Designing an antibody against a zinc ribbon domain protein from Raoultibacter timonensis

What is the target, and what does the starting design look like? The target is a zinc ribbon domain-containing protein, possibly one domain of a longer chain. The binder is an antibody Fv, with a heavy chain (HC) and a light chain (LC). Residues are numbered sequentially along each chain as shown, not by an antibody scheme.

Target sequence: MTDLIMCQSCGMPLTDESRGTEADGSPSADYCSFCYQNGSFTQDLTMHEMLEINLQYIDQWNESIDTPMTVDEARAMLETVMPTWKRWQS

Starting design: VH: DVQLVESGGGLVQPGGSRKLSCSASGFPVSKAQMHWVRQAPEKGLEWVAYISFGSDRTYYADTVKGRFTISRDDPKNTLFLQMTSLRSEDTAMYYCVRVLYWSFFITDAFWGQGTTLTVSS VL: DIVMTQATSSVPVTPGESVSISCRSSKSLQNSFGLNSLYWFLQRPGQSPQLLIYRASNRASGVPDRFSGSGSGTAFTLTISRLEAEDVGVYYCMQAKRGQFTFGAGTKLELK

A model of the two together, with the target as the first chain:
């Protein structure tokens, strides 16, 4: 049984289909294909910019999560948790 | 350290009112999804209500809707459950619960020690 | 409404054995990411509940690796390997789909 892993950049669940790729083509352990391909991030973003992207997709998130969130609720949650994700740590 | 301490229980007559408190430390209740869960004597767990992050959005179990109100006082870092029109079936240990998220998903929960409400003539 | 069923109310156990506890839901708990809205709690005698497993198979912080969860959709199992005396108590499954929270009736593990 494989433990659940989430993208350390945007927070989406990592599956065999959603994983990004390292420079040698192997599947990324940490990042999804939206965020990371060929050993590098697809966009040069700040954490705040990625947070705003997550908020733009709030309707899609709300279709899949236990407790649907408003934009303000999601912002408050993401401001708390995103600084702990690998990409956004100094 | 995260702590949740419930208070305000005790003996109340049917039809009466009571306000439960949950004092929190180690995190701001305004930025947490907070719940009340109860357990009648020798029975299982029953979810009662929750209040969302930094907002007034509240949700209630059908068994308490219209009689109970969940709220919080952000400056005091305290969660409340205002109960009215109490019935004998409301007799229970009441727990305050904080849920934690990683991304958009619940990954942990912390419970207080509970406070006992007894509704009896 | 989602009904959570724990068919077994009590299981006599002996320290050192492996024990499995079943939980079923009346509707699928799986979302479009393949994640299941299923949680396991332990309430030891005289204590408040403690989260053991979140999202069907993930151990909460500080939970020993002898606890494991499995299952998907409508059928879920909590397994305790090499049970210790401190593992006795009542085990509850819970679903949290669509902002509603429902517990099963509980399965009590008690020493023989």
């Amino acid at each position: 049984m494989t433990d659940l892993i989430m993208c350390q950049s945007c927070g989406m669940p990592l599956t065999d289909e959603s994983r990004g790729t390292e420079a040698d083509g192997s599947p990324s352990a940490d990042y999804c294909s939206f965020c990371y391909q060929n050993g590098s991030f697809t966009q040069d973003l700040t954490m705040h910019e990625m947070l705003e992207i997550n908020l733009q997709y709030i309707d899609q998130w709300n279709e899949s999560i236990d407790t649907p969130m408003t934009v303000d609720e999601a912002r408050a949650m993401l401001e708390t948790v995103m600084p702990t994700w690998k990409r956004w740590q100094s | 350290d995260v702590q949740l301490v419930e208070s305000g229980g005790g003996l109340v007559q049917p039809g009466g009112s009571r306000k439960l408190s949950c004092s929190a430390s180690g995190f701001p209740v305004s930025k947490a999804q907070m719940h009340w869960v109860r357990q009648a004597p020798e029975k299982g767990l029953e979810w009662v209500a929750y209040i969302s992050f930094g907002s007034d959005r509240t949700y209630y179990a059908d068994t308490v809707k219209g009689r109970f109100t969940i709220s919080r006082d952000d400056p005091k870092n305290t969660l409340f459950l205002q109960m009215t029109s109490l019935r004998s079936e409301d007799t229970a240990m009441y727990y305050c619960v904080r849920v934690l998220y990683w991304s958009f998903f619940i990954t942990d929960a912390f419970w207080g020690q509970g406070t006992t409400l007894t509704v009896s003539s | 409404d989602i009904v959570m069923t724990q068919a077994t109310s009590s299981v006599p156990v002996t320290p050192g054995e492996s024990v499995s506890i079943s939980c079923r839901s009346s509707k699928s708990l799986q979302n479009s990411f393949g994640l299941n809205s299923l949680y396991w709690f332990l309430q030891r005698p005289g204590q408040s509940p403690q989260l053991l497993i979140y999202r069907a198979s993930n151990r909460a912080s500080g939970v020993p690796d002898r606890f494991s969860g499995s299952g998907s959709g409508t059928a879920f199992t909590l397994t305790i390997s090499r049970l210790e005396a401190e593992d006795v108590g009542v085990y509850y499954c819970m679903q949290a789909k669509r902002g509603q929270f429902t517990f099963g009736a509980g399965t009590k593990l008690e020493l023989k």

How does the starting design sit? HC F104 reaches into a greasy patch formed by the target's I58, W61, I65, M69, A74, M77 and L78, while F105 beside it packs on M6, P13, W61 and I65. HC S52, S55 and R57 gather around the target's E73, and R57 forms a salt bridge with it. The LC centers on the target's D66, which receives hydrogen bonds from the S37 and Y39 side chains and from the backbone of R98 and G99. The structures and binding effects described here are plausible, but they are computed, not measured. Each design below is compared with the template, meaning the best design so far.

1. What happens when HC S55D and S103I are made together? In the template, S55 hydrogen-bonds to the target's E73, and the S103 side chain hydrogen-bonds to the backbone of G11 while packing on G11 and W85. The design is predicted to bind worse, so the template stays as it is. The new side chains have no reliable modelled position. S55D probably sets one acid against another at E73, but S103I changes too, and the pair cannot say which mutation matters more.

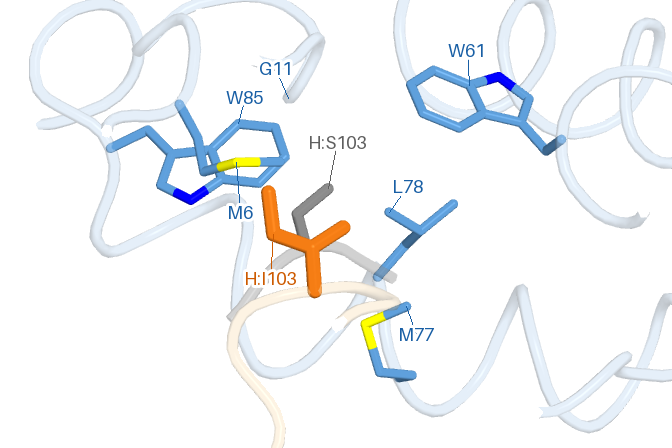
HC S103I near the target's G11, M77 and W85, with the old side chain in gray, the new one in orange and the target's residues in blue. The close-ups each come from a single predicted structure, whose polar contacts are dashed; some don't hold up in repeat predictions, and the text doesn't count them.

2. Can HC R57F and F104L replace two of the largest contact residues? R57 forms a salt bridge with the target's E73, hydrogen-bonds to the backbone of P68 and packs on T70. F104 fills the greasy patch from I58 to L78. With both mutations the design is predicted to bind worse, and the template is kept. Where the new side chains settle is unclear. Phenylalanine carries no charge to pair with E73, which may be part of the cost, though F104L could contribute as well.

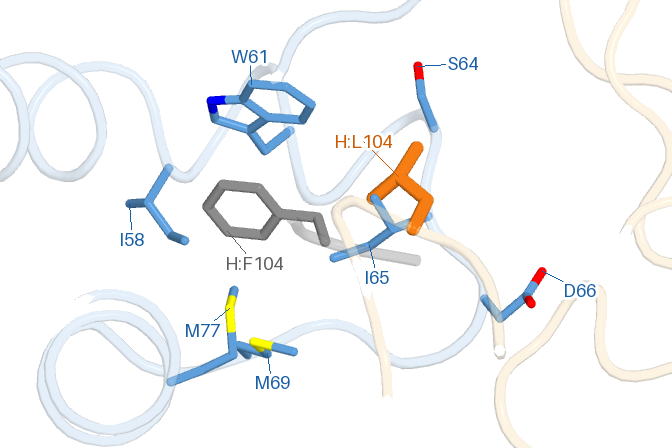
HC F104L laid onto the earlier design's pose, with the target's I58, W61, I65, M69 and M77.

3. What do HC F53I and W102I do? F53 only grazes the target's E73, while W102 packs on M6, Q8 and W85. This design is predicted to bind better and becomes the template. I53 now packs on E73, A76 and M77. I102 keeps M6, loses Q8, and hydrogen-bonds to W85 through its own backbone. Isoleucine's greasy side chain probably suits A76 and M77, but the two mutations arrive together, so neither can claim the gain.

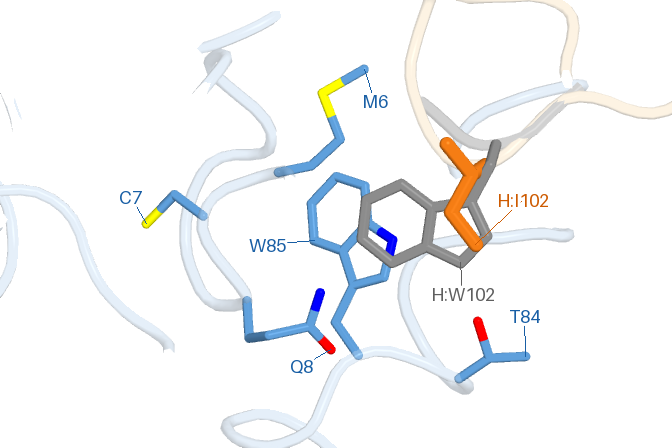
HC W102I beside the target's M6, Q8 and W85.

4. How does the design respond to HC S103M with LC S57F? S103 now packs on the target's M6 and G11 and still hydrogen-bonds to the backbone of G11. LC S57 lies at the edge, only brushing M1 and T2. The design is predicted to bind far worse, and the template does not change. Neither new side chain is placed with confidence. Methionine is bulkier than serine and has no hydroxyl to keep the bond to G11, which may explain some of the loss; the share due to S57F is unknown.

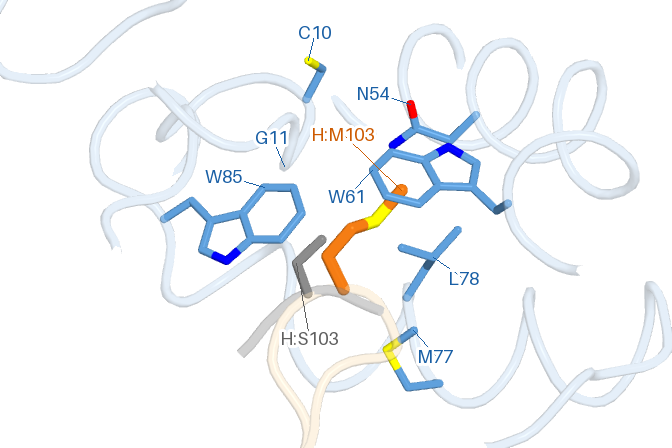
HC S103M near the target's G11, W61, M77 and W85.

5. Do HC Q33E and S52A help around E73 and T67? Q33 makes only slight contact with the target's T67, while S52 hydrogen-bonds to E73 and packs on it. Together they give a design that is predicted to bind worse, and the template is retained. The model offers no dependable new contacts. Alanine cannot make the serine's hydrogen bond, yet Q33E also brings a negative charge to a region that already holds E73. The result does not separate the two.

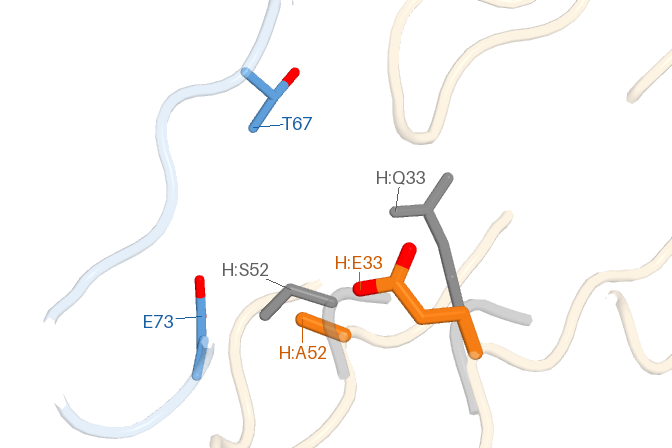
HC S52A and Q33E near the target's E73 and T67.

6. What if two lysines go in, as HC Y101K and LC R55K? Y101 hydrogen-bonds to the target's T67 and packs on M69 and M77, and LC R55 forms a salt bridge with D66. The design is predicted to bind worse, leaving the template in place. The lysines' positions are uncertain. R55K preserves the positive charge, whereas Y101K puts a charge beside two greasy methionines, so Y101K is the likelier problem, though this pair does not prove it.

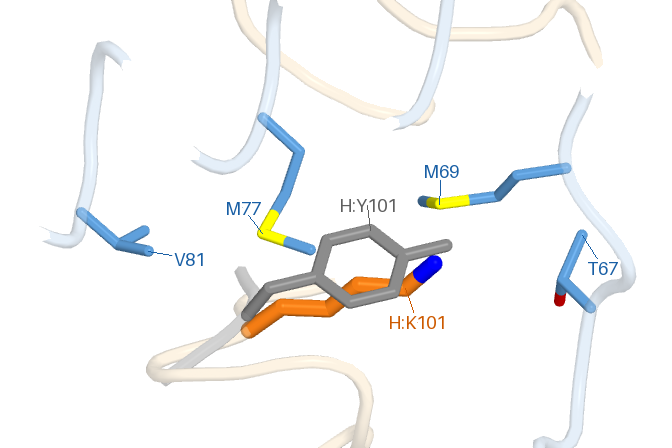
HC Y101K near the target's T67, M69 and M77.

7. Would more polar side chains work, with HC K31Q and I53N? K31 hardly meets the target's T80, but I53 packs on E73, A76 and M77. The design is predicted to bind worse, and the template carries on unchanged. The new contacts cannot be read with any certainty. Asparagine is polar and probably a poorer match than isoleucine for A76 and M77. K31Q changes in the same step, so that remains an inference.

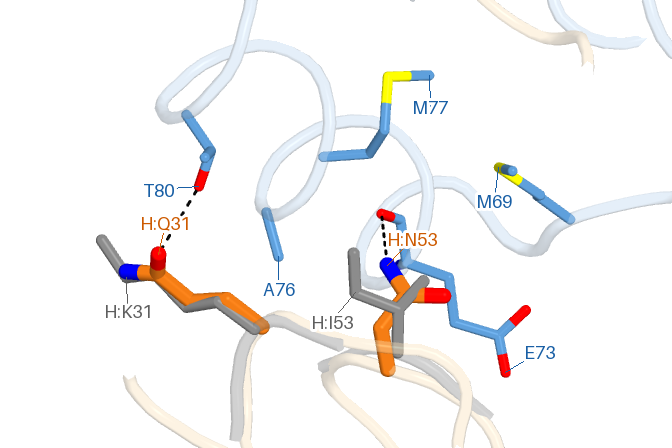
HC I53N and K31Q near the target's E73, A76, M77 and T80.

8. Can the LC accept L35I and Y39A? In the template L35 packs on the target's L4, and the Y39 side chain hydrogen-bonds to D66. With both mutations the design is predicted to bind far worse, so the template is not replaced. The modelled interface is too uncertain to show what takes over. L35I swaps one greasy side chain for another of equal size, while Y39A removes the group that bonds to D66. Y39A is therefore the likelier cause, though it is never tested alone.

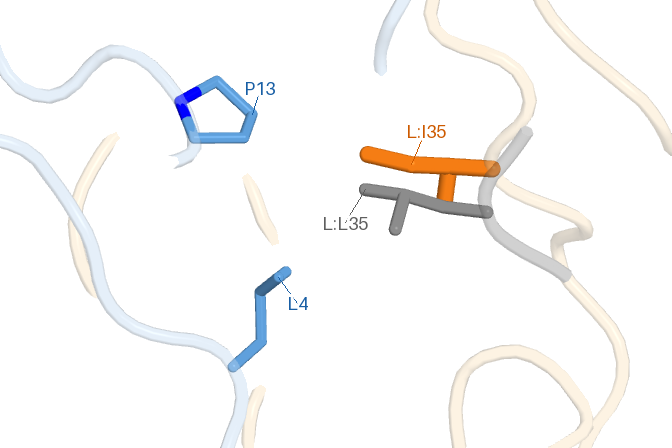
LC L35I beside the target's L4 and P13.

9. Does LC R55 need its charge? R55V tests this by itself, replacing an arginine that forms a salt bridge with the target's D66. The design is predicted to bind worse, and the template holds. V55 has no trustworthy placement, but valine is uncharged and cannot pair with D66. Because this is a single mutation, the predicted loss belongs to position 55.

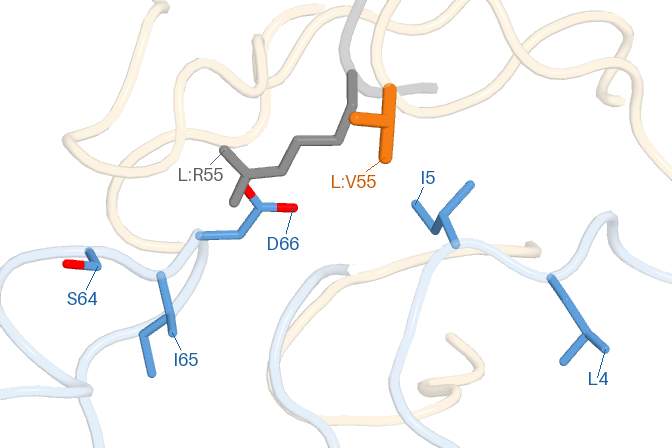
LC R55V near the target's L4, I5, S64 and D66.

10. What does HC F104L do on its own? F104 still packs on the target's I58, W61, I65, M69, A74, M77 and L78. The design is predicted to bind far worse, and the template remains. No clear position emerges for L104. Leucine is greasy too, but it is smaller and lacks the aromatic ring, so it probably fills the patch less well. This time no second mutation shares the blame.

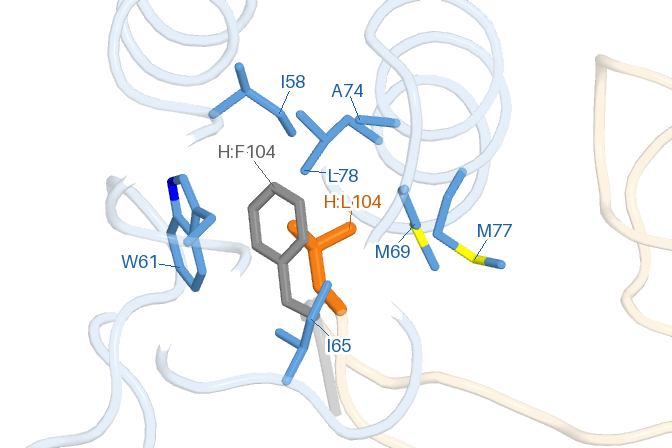
HC F104L among the target's I58, W61, I65, M69, A74, M77 and L78.

11. Is there room for a large ring at HC position 55? S55W replaces a small residue that hydrogen-bonds to the target's E73 and packs on it. The design is predicted to bind far worse, and the template stands. W55 cannot be placed confidently. Tryptophan is much larger than serine, and its bulk is probably hard to fit where S55 sits close to E73.

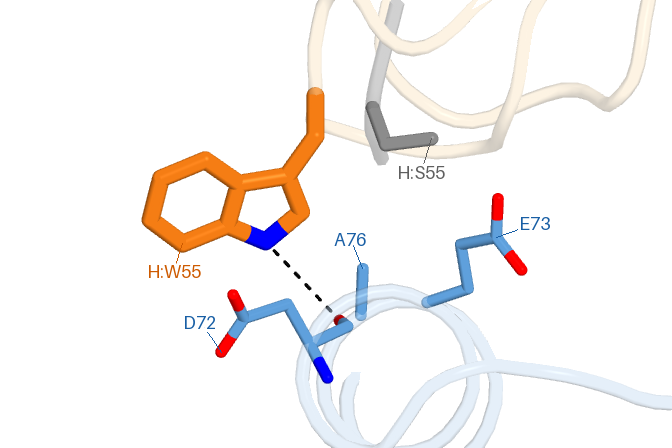
HC S55W near the target's D72, E73 and A76.

12. What follows from HC S52I with F104A? S52 hydrogen-bonds to the target's E73, and F104 fills the greasy patch around W61 and M77. The design is predicted to bind worse, and the template is unchanged. Its new contacts are not resolved. Alanine is far smaller than phenylalanine and probably leaves much of the patch empty. That agrees with the loss seen for F104L alone, although S52I may add to the effect.

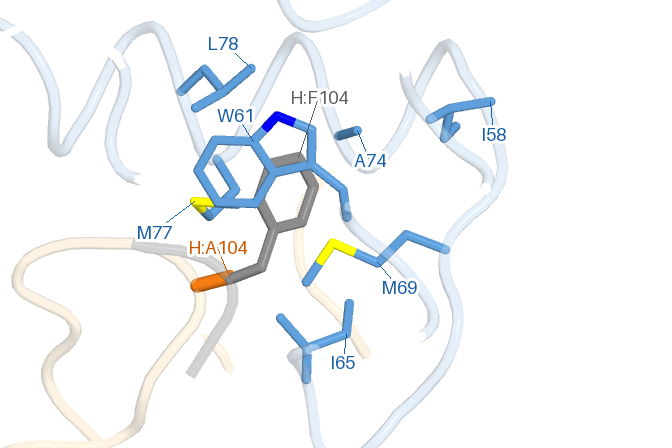
HC F104A among the target's I58, W61, I65, M69, A74, M77 and L78.

13. Could a long, charged residue at HC position 52 hold E73 more firmly? S52R replaces the serine that hydrogen-bonds to the target's E73. The design is predicted to bind about equally well, so it does not replace the template. R52 forms a salt bridge with E73, hydrogen-bonds to the backbone of T67 and P68, and packs on T67. These extra contacts bring no predicted gain, perhaps because R57 already pairs with E73.

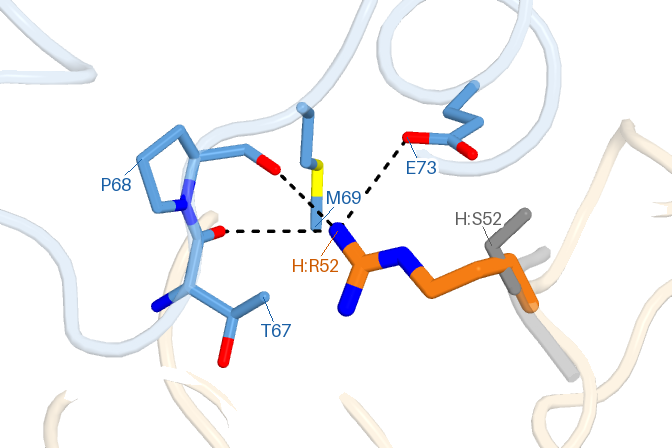
HC S52R near the target's T67, P68 and E73.

14. What if HC Y101 becomes leucine? Y101L replaces a tyrosine that hydrogen-bonds to the target's T67 and packs on M69 and M77. The design is predicted to bind better and becomes the new template. L101 packs on M77 alone, while HC Q33 now packs on T67. Greasy leucine probably suits M77, but the lost contacts would suggest a weaker design, so the contacts do not fully explain the gain.

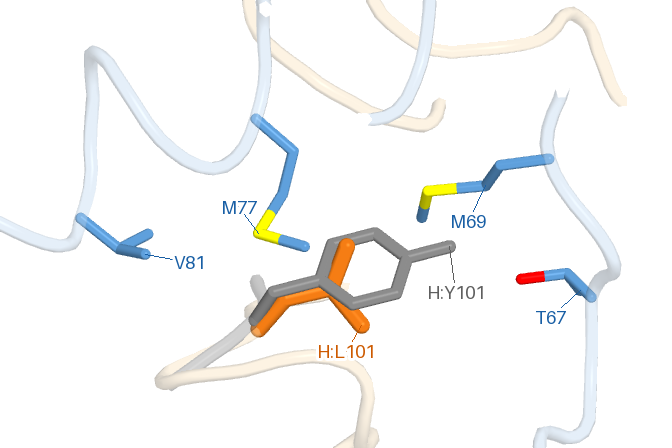
HC Y101L near the target's T67, M69 and M77.

15. Finally, what do HC S52A and LC N31D do together? S52 hydrogen-bonds to the target's E73, and the N31 side chain hydrogen-bonds to the backbone of S64. The design is predicted to bind better and replaces the template. A52 still packs on E73 and D31 on S64, but both hydrogen bonds are gone. Elsewhere, HC R57 bonds to the backbone of P68 and LC R55 to that of S64. These new bonds may make up for the lost ones, though neither mutation is isolated.

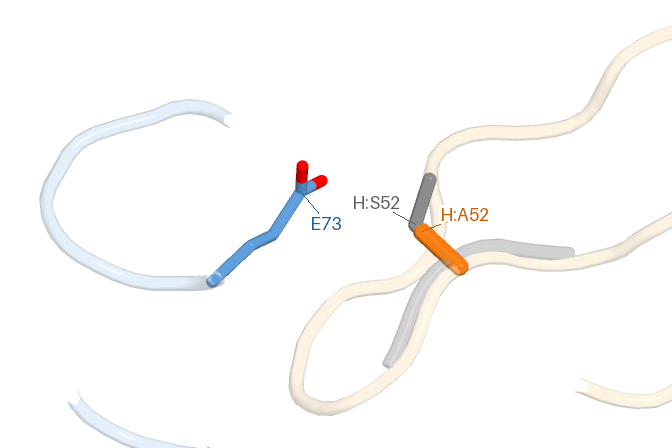
HC S52A beside the target's E73.

Which design comes out best? It is the last one, carrying HC S52A, F53I, Y101L and W102I with LC N31D. It is predicted to bind far better than the starting design, and its modelled interface is moderately confident.

Final design: VH: DVQLVESGGGLVQPGGSRKLSCSASGFPVSKAQMHWVRQAPEKGLEWVAYIAIGSDRTYYADTVKGRFTISRDDPKNTLFLQMTSLRSEDTAMYYCVRVLLISFFITDAFWGQGTTLTVSS VL: DIVMTQATSSVPVTPGESVSISCRSSKSLQDSFGLNSLYWFLQRPGQSPQLLIYRASNRASGVPDRFSGSGSGTAFTLTISRLEAEDVGVYYCMQAKRGQFTFGAGTKLELK

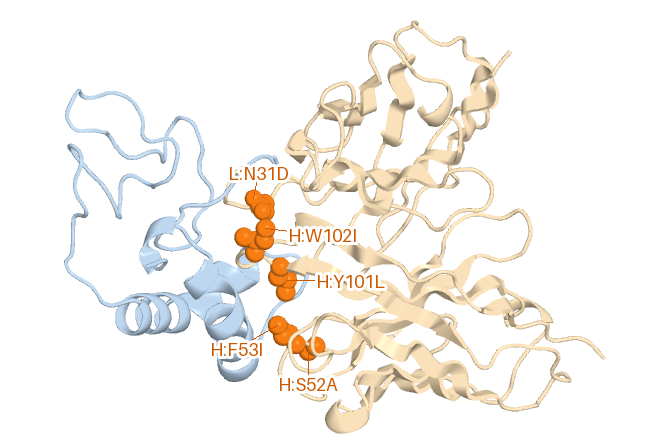
The whole final complex, with the target in pale blue, the binder in pale orange and the side chains that differ from the start as orange spheres.

What does this target want from a binder? The predictions favor a large aromatic residue at HC 104, filling the patch from I58 to L78: leucine alone is predicted to cost a great deal, and alanine fares badly in a pair. Around M77 they favor greasy side chains. Leucine at HC 101 helps by itself, and isoleucine at HC 53 arrives in a successful pair, while lysine and asparagine at these positions appear only in weaker pairs. Near E73, HC 55 seems to need a small residue, since tryptophan is strongly disfavored and aspartate loses in a pair. HC 52 is more forgiving: arginine changes little, and alanine appears in one better design and one worse. HC R57 is worth keeping for its salt bridge with E73, though its replacement is tested only alongside F104L. Serine at HC 103 also looks worth keeping for its bond to G11, as isoleucine and methionine both sit in losing pairs. On the LC, the predictions favor arginine at 55 to pair with D66, and probably tyrosine at 39. The things to avoid are shrinking the central aromatic, crowding HC 55, and removing the positive charge that faces D66.